The target is 16S rRNA aminocarboxypropyltransferase, an enzyme that modifies ribosomal RNA. The site of interest is a partly hydrophobic helix, flanked by a strand and loops that carry polar and charged side chains. All structures and binding effects described here come from computation, and none has been measured.

Target sequence, possibly a single domain: MIFHYMSIEIRILCFDQDDPKKCTAKRMERFGLSRNYSSLRTLPLQGIALDPFSERVLSHNDSILAEVGGIVGVDCSWNMAEVTFSKLKLMGLEPRRLPDVIPANPVNSGKIGKLTTAEAIASALMLCHQKEQAAEIMSIFKWGPAFLEMNSSIWK

Starting minibinder, 89 residues: NDAGMTPEEIKRNRKRLIDTIDYLYKRVKSKRLKLILKKLRAHVKNNPDADFYSAVLILKTIMKAVGVKASDEGRAVMREIELKHAAAQ

At the start, the binder's third helix lays L57, I58, T61 and I62 across the target's hydrophobic I64, L65 and V68. Around this patch, binder K39 and D51 form salt bridges with target E67 and R56, respectively. Each candidate is built on the best design so far and compared with it. Residues belong to the binder unless assigned to the target.

## Candidate 1

D51T is disfavored by the calculation. Loop residue D51 pairs with target R56, and threonine has no charge to offer that arginine. Losing the salt bridge probably explains why no reliable binding pose emerges.

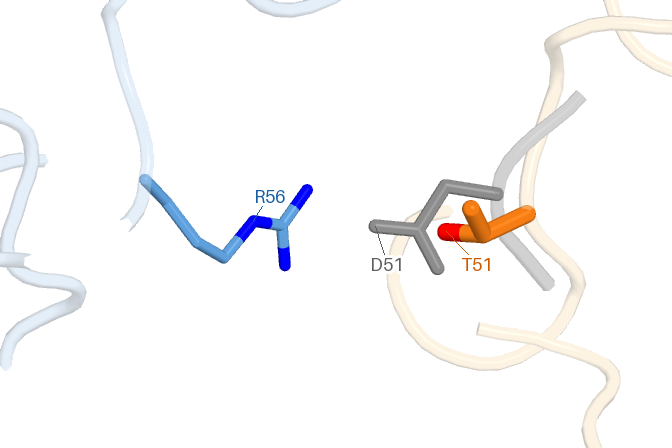
D51T beside target R56, with the old side chain gray, the new one orange and the target residue blue. Only one of the repeated predictions is pictured each time, with dashes for its possible hydrogen bonds; the text goes by what most predictions agree on, which may be fewer bonds.

## Candidate 2

With I36V, K39G and L57F, the modelled interaction gets much weaker, and the binder's placement becomes uncertain. Glycine removes the salt bridge to target E67 and may loosen helix 2, where valine also shortens I36. Phenylalanine adds bulk where L57 meets target L65 and E94. Any of these could contribute.

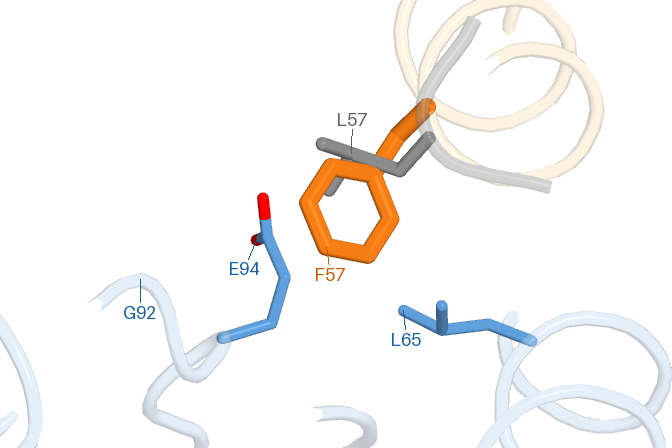
L57F near target L65, G92 and E94.

## Candidate 3

The calculation strongly disfavors I36F, L40R and D51H, yielding no dependable pose. On helix 2, I36 and L40 only graze the target helix, and larger side chains may not fit there. Histidine also removes the negative charge facing target R56.

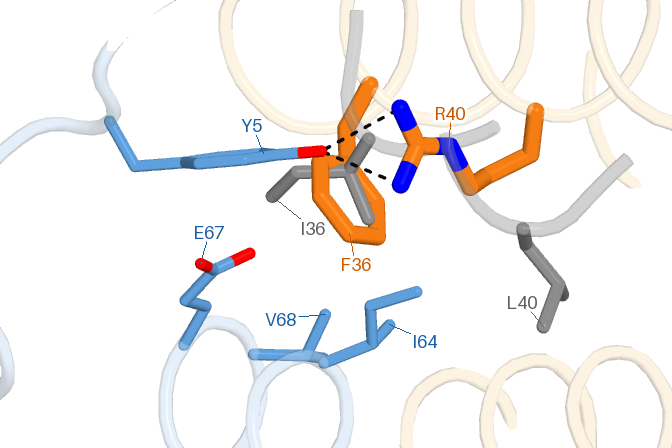
I36F and L40R with target Y5, I64, E67 and V68.

## Candidate 4

Combining K39L, I58H and I62V greatly weakens the modelled interaction. Leucine cannot form a salt bridge with target E67, histidine puts a polar ring where I58 rests on the hydrophobic patch, and valine shortens a side chain touching target V68. Without a trustworthy pose, these remain possible causes.

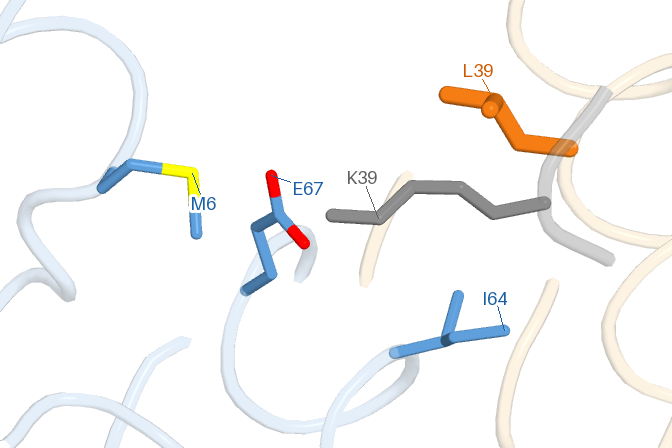
K39L, overlaid on the earlier pose, with target M6, I64 and E67.

## Candidate 5

R32H, S54Q and L57N are heavily disfavored. R32 on helix 2 hydrogen-bonds to the backbone of target E67, and S54 on helix 3 to target R96. Altering their reach while making L57 polar may disturb all three attachments, though the new geometry is unresolved.

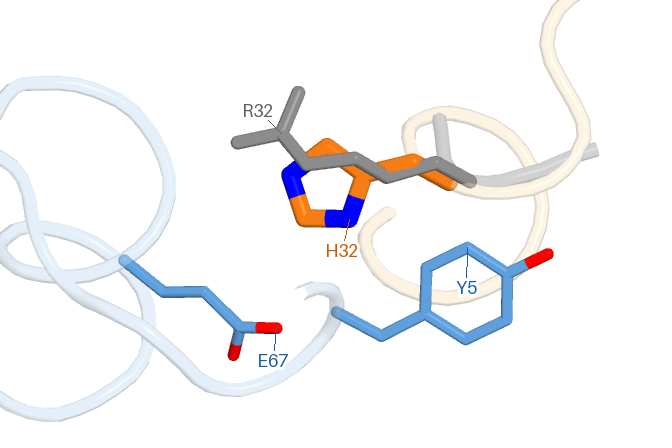
R32H, placed on the earlier pose, near target Y5 and E67.

## Candidate 6

The modelled interaction gets far weaker with K39R, Y53H and I58K, and no convincing complex forms. Arginine preserves the charge at 39, and Y53 on helix 3 only brushes target E94. The likeliest culprit is lysine at 58, since burying a charge against target I64, L65 and V68 would be costly.

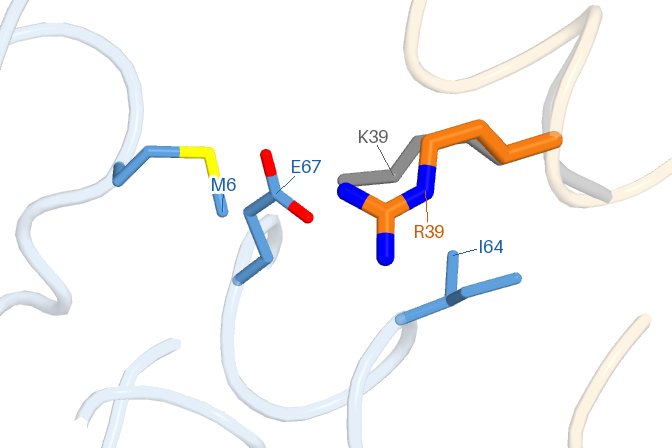
K39R, superimposed on the earlier pose, with target M6, I64 and E67.

## Candidate 7

A65Q is strongly favored by the calculation. Alanine at this helix 3 position makes no lasting contact, whereas glutamine hydrogen-bonds to target Q46 and the backbone of target V68. Its longer side chain apparently brings an amide within reach of polar groups bordering the patch. This becomes the best design so far.

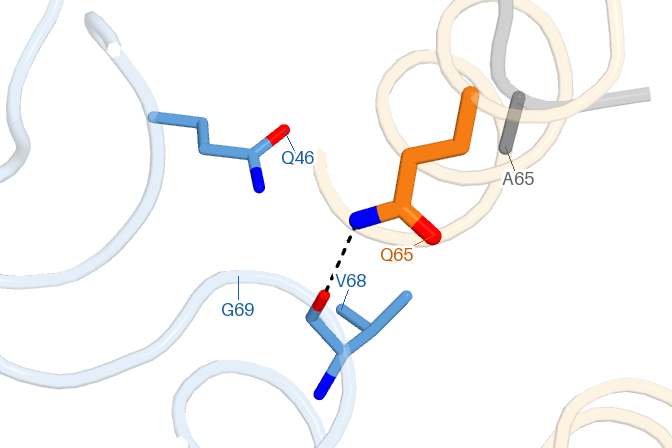
A65Q with target Q46, V68 and G69.

## Candidate 8

I36V and I58L make the modelled interaction much weaker, leaving no reliable pose. I36 now rests against target E67 and V68, while I58 covers the hydrophobic patch. Both replacements are still hydrophobic, which suggests that shape matters: valine is shorter, and leucine branches farther from the backbone.

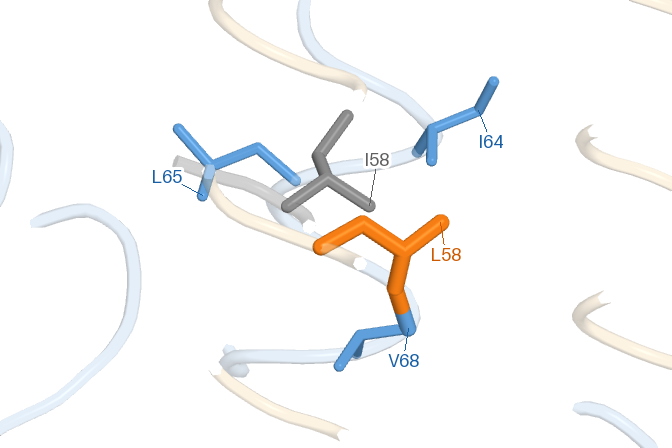
I58L against target I64, L65 and V68.

## Candidate 9

The pair K39Y and L40H is sharply disfavored. K39 both leans on target I64 and pairs with target E67, and tyrosine cannot replace its charge. Histidine adds polarity near the same isoleucine. Either change could explain why the binder finds no clear placement.

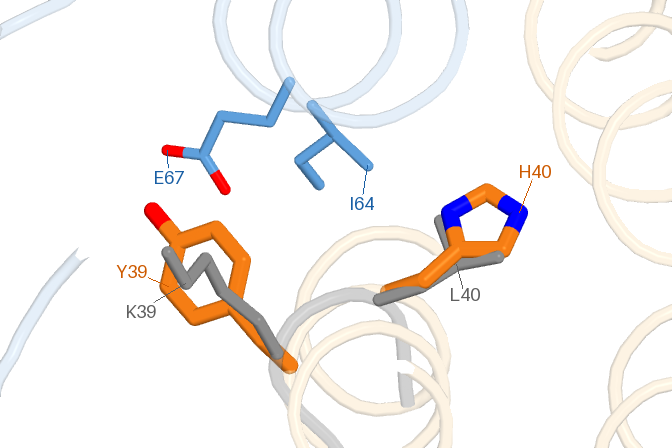
K39Y and L40H beside target I64 and E67.

## Candidate 10

With Y53R and Q65M, the modelled interaction gets weaker. R53 gains a salt bridge to target E94, and I36 picks up target M6. Methionine, however, only skims target Q46 and V68, and the loss of glutamine's hydrogen bonds may outweigh those gains.

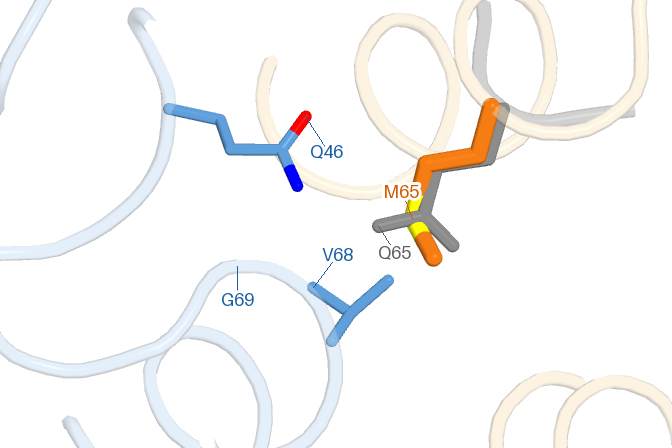
Q65M near target Q46, V68 and G69.

## Candidate 11

The calculation strongly disfavors R32L, D51Q and L57H, and gives no credible pose. Leucine cannot reproduce R32's hydrogen bond to the target E67 backbone, glutamine lacks the charge for target R56, and histidine reshapes the contact with target E94. Their effects cannot be separated.

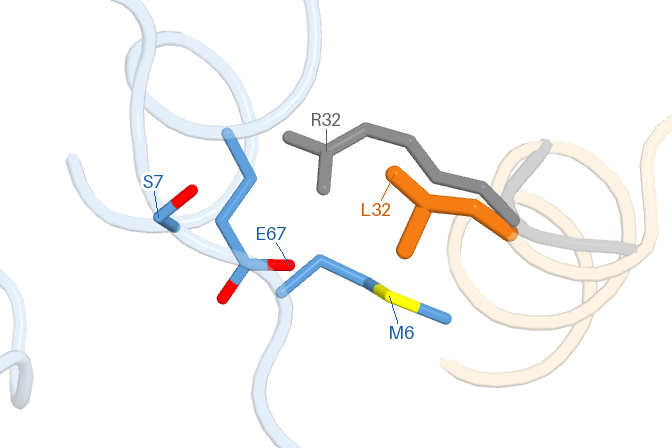
R32L, overlaid on the earlier pose, with target M6, S7 and E67.

## Candidate 12

S54Q and Q65W leave the modelled interaction far weaker. Q54 hardly reaches target N61, but tryptophan spreads widely, touching target Q46, L65 and E94 among others and hydrogen-bonding to the target G92 backbone. The binder shifts, so D51 loses target R56, L57 loses target E94, and I58 loses target I64. The bulky ring may win its contacts at the expense of established ones.

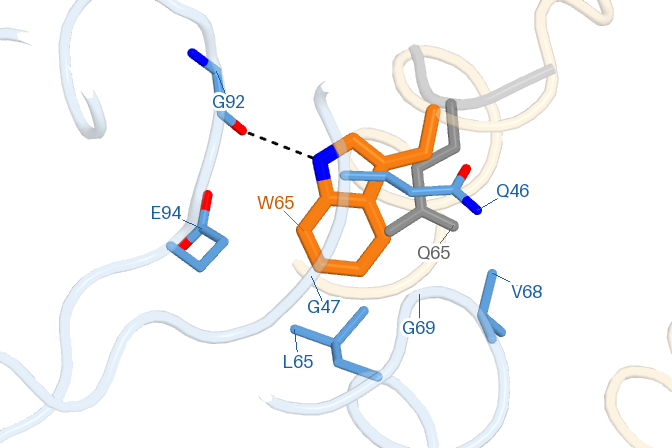
Q65W, with the old binder laid onto the new pose, among target Q46, L65, V68, G92 and E94.

## Candidate 13

K31A, I58V and Q65K leave the modelled interaction essentially unchanged and are not kept. Position 31 on helix 2 has no stable contact either way. V58 still covers the patch, and L40 settles against target I64. K65 trades glutamine's hydrogen bonds for packing against target V68, so their loss can apparently be offset.

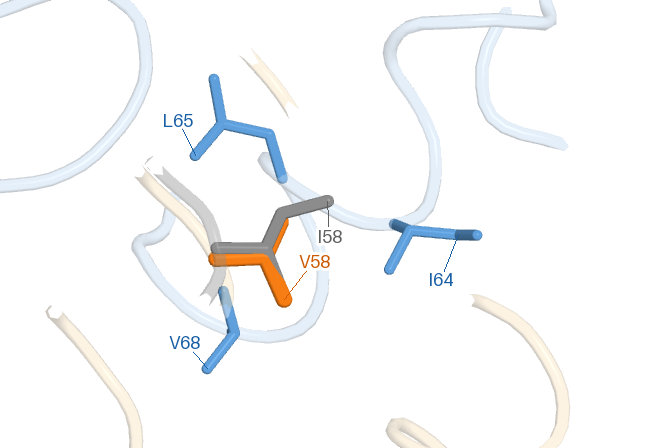
I58V with target I64, L65 and V68.

## Candidate 14

The modelled interaction gets stronger with D2N, S54V and I62V. S54, by now only grazing target R56, becomes a valine that rests on target L65, plausibly extending the hydrophobic interface. I36 also gains target M6, while V62 eases away from target V68 and loop position 2 stays out of contact. All three substitutions carry forward.

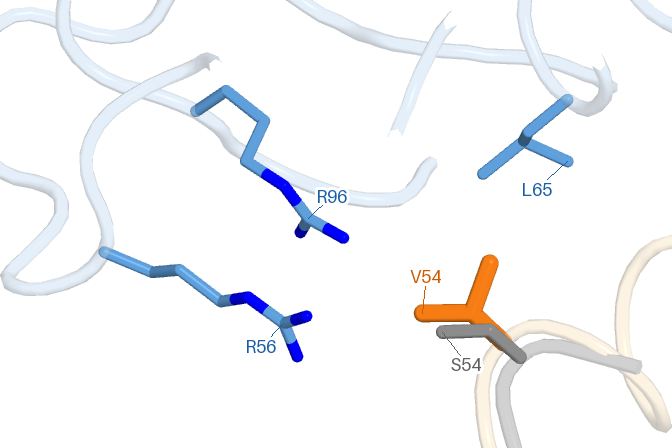
S54V near target R56, L65 and R96.

## Candidate 15

L35W, D51E and Q65S are disfavored. Glutamate keeps the salt bridge to target R56, so the cost probably lies elsewhere. Tryptophan gives up the contacts that L35 makes from helix 2 to target F3 and M6, serine seems too short for glutamine's hydrogen bonds, and L57 loses target L65.

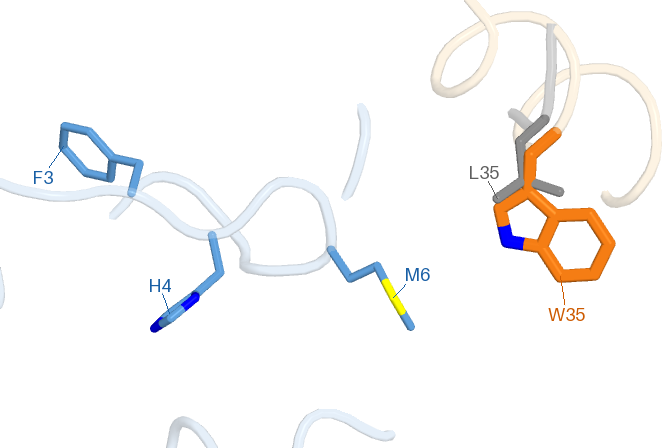
L35W beside target F3, H4 and M6.

## Candidate 16

K38V and L40R greatly weaken the modelled interaction. K38 on helix 2 touches target M1, and L40 lies at the edge of target I64. Arginine may be too large or too charged for that setting, but there is no reliable pose to confirm it.

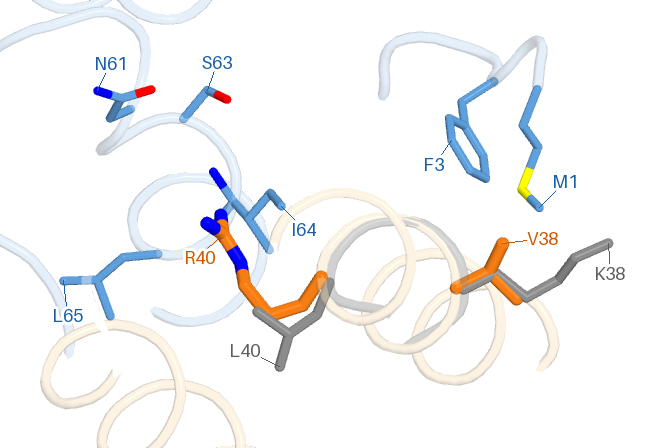
L40R and K38V, placed on the earlier pose, with target M1, F3, N61 and I64.

## Candidate 17

The calculation is about neutral on L35Y and L57R, so neither is retained. Y35 contacts target Y5 and M6 in place of F3 and M6. R57 adds a salt bridge to target E94 and a hydrogen bond to the target G92 backbone, and Y53 also bonds to that glutamate, while I36 loses target M6. These contacts do not readily explain the lack of gain.

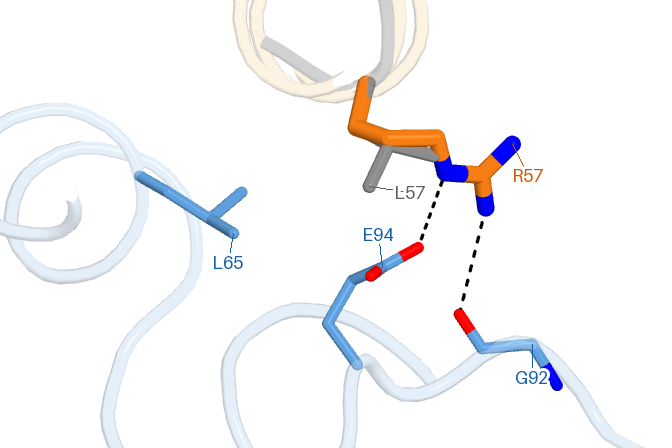
L57R with target L65, G92 and E94.

## Candidate 18

L57K and I58V are favored by the calculation, and both are kept. Lysine's hydrocarbon stem preserves leucine's packing against target L65 and E94, while its amine pairs with that glutamate and hydrogen-bonds to the target G92 backbone. V58 holds target I64 and L65 but releases target V68. Y53 engages target E94, and H43 meets target I64. Lysine's dual character may drive the gain, although valine could contribute.

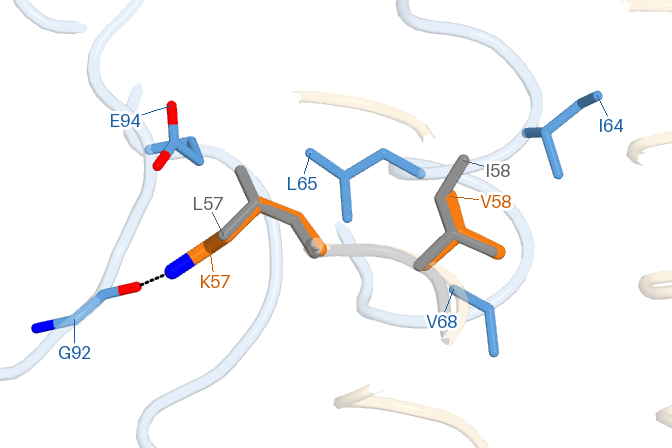
I58V and L57K with target I64, L65, V68, G92 and E94.

## The resulting design

Candidate 18 is the best overall. It carries D2N, S54V, L57K, I58V, I62V and A65Q, and its modelled interaction is far stronger than at the start, with a confidently predicted interface.

Final sequence: NNAGMTPEEIKRNRKRLIDTIDYLYKRVKSKRLKLILKKLRAHVKNNPDADFYVAVKVLKTVMKQVGVKASDEGRAVMREIELKHAAAQ

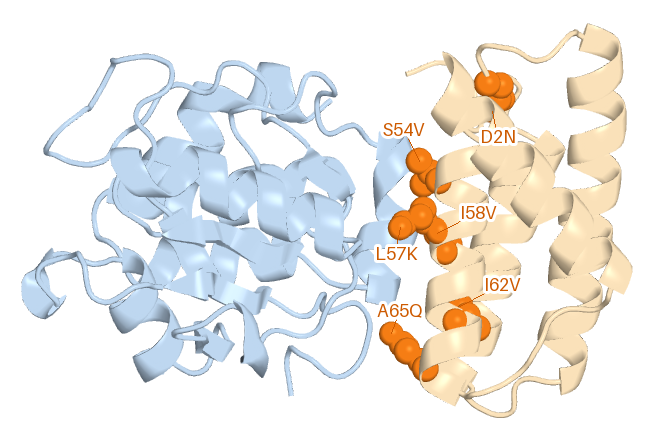
The final complex, with the target pale blue, the binder pale orange and side chains that differ from the start as orange spheres.

The predictions favor compact side chains over target I64, L65 and V68, supplied here by binder I36, V54, V58 and T61. Around them they favor complementary charges: an acid at 51 for target R56, and lysines at 39 and 57 for target E67 and E94. R32 and Y53 add hydrogen bonds, as does glutamine at 65, the clearest individual gain.

The predictions argue against removing the charge at 51. More tentatively, because these changes come in combinations, they disfavor replacing R32, I36 or K39, putting polar residues at 40 or 58 or leucine at 58, and making 65 very short or bulky enough to shift the binder.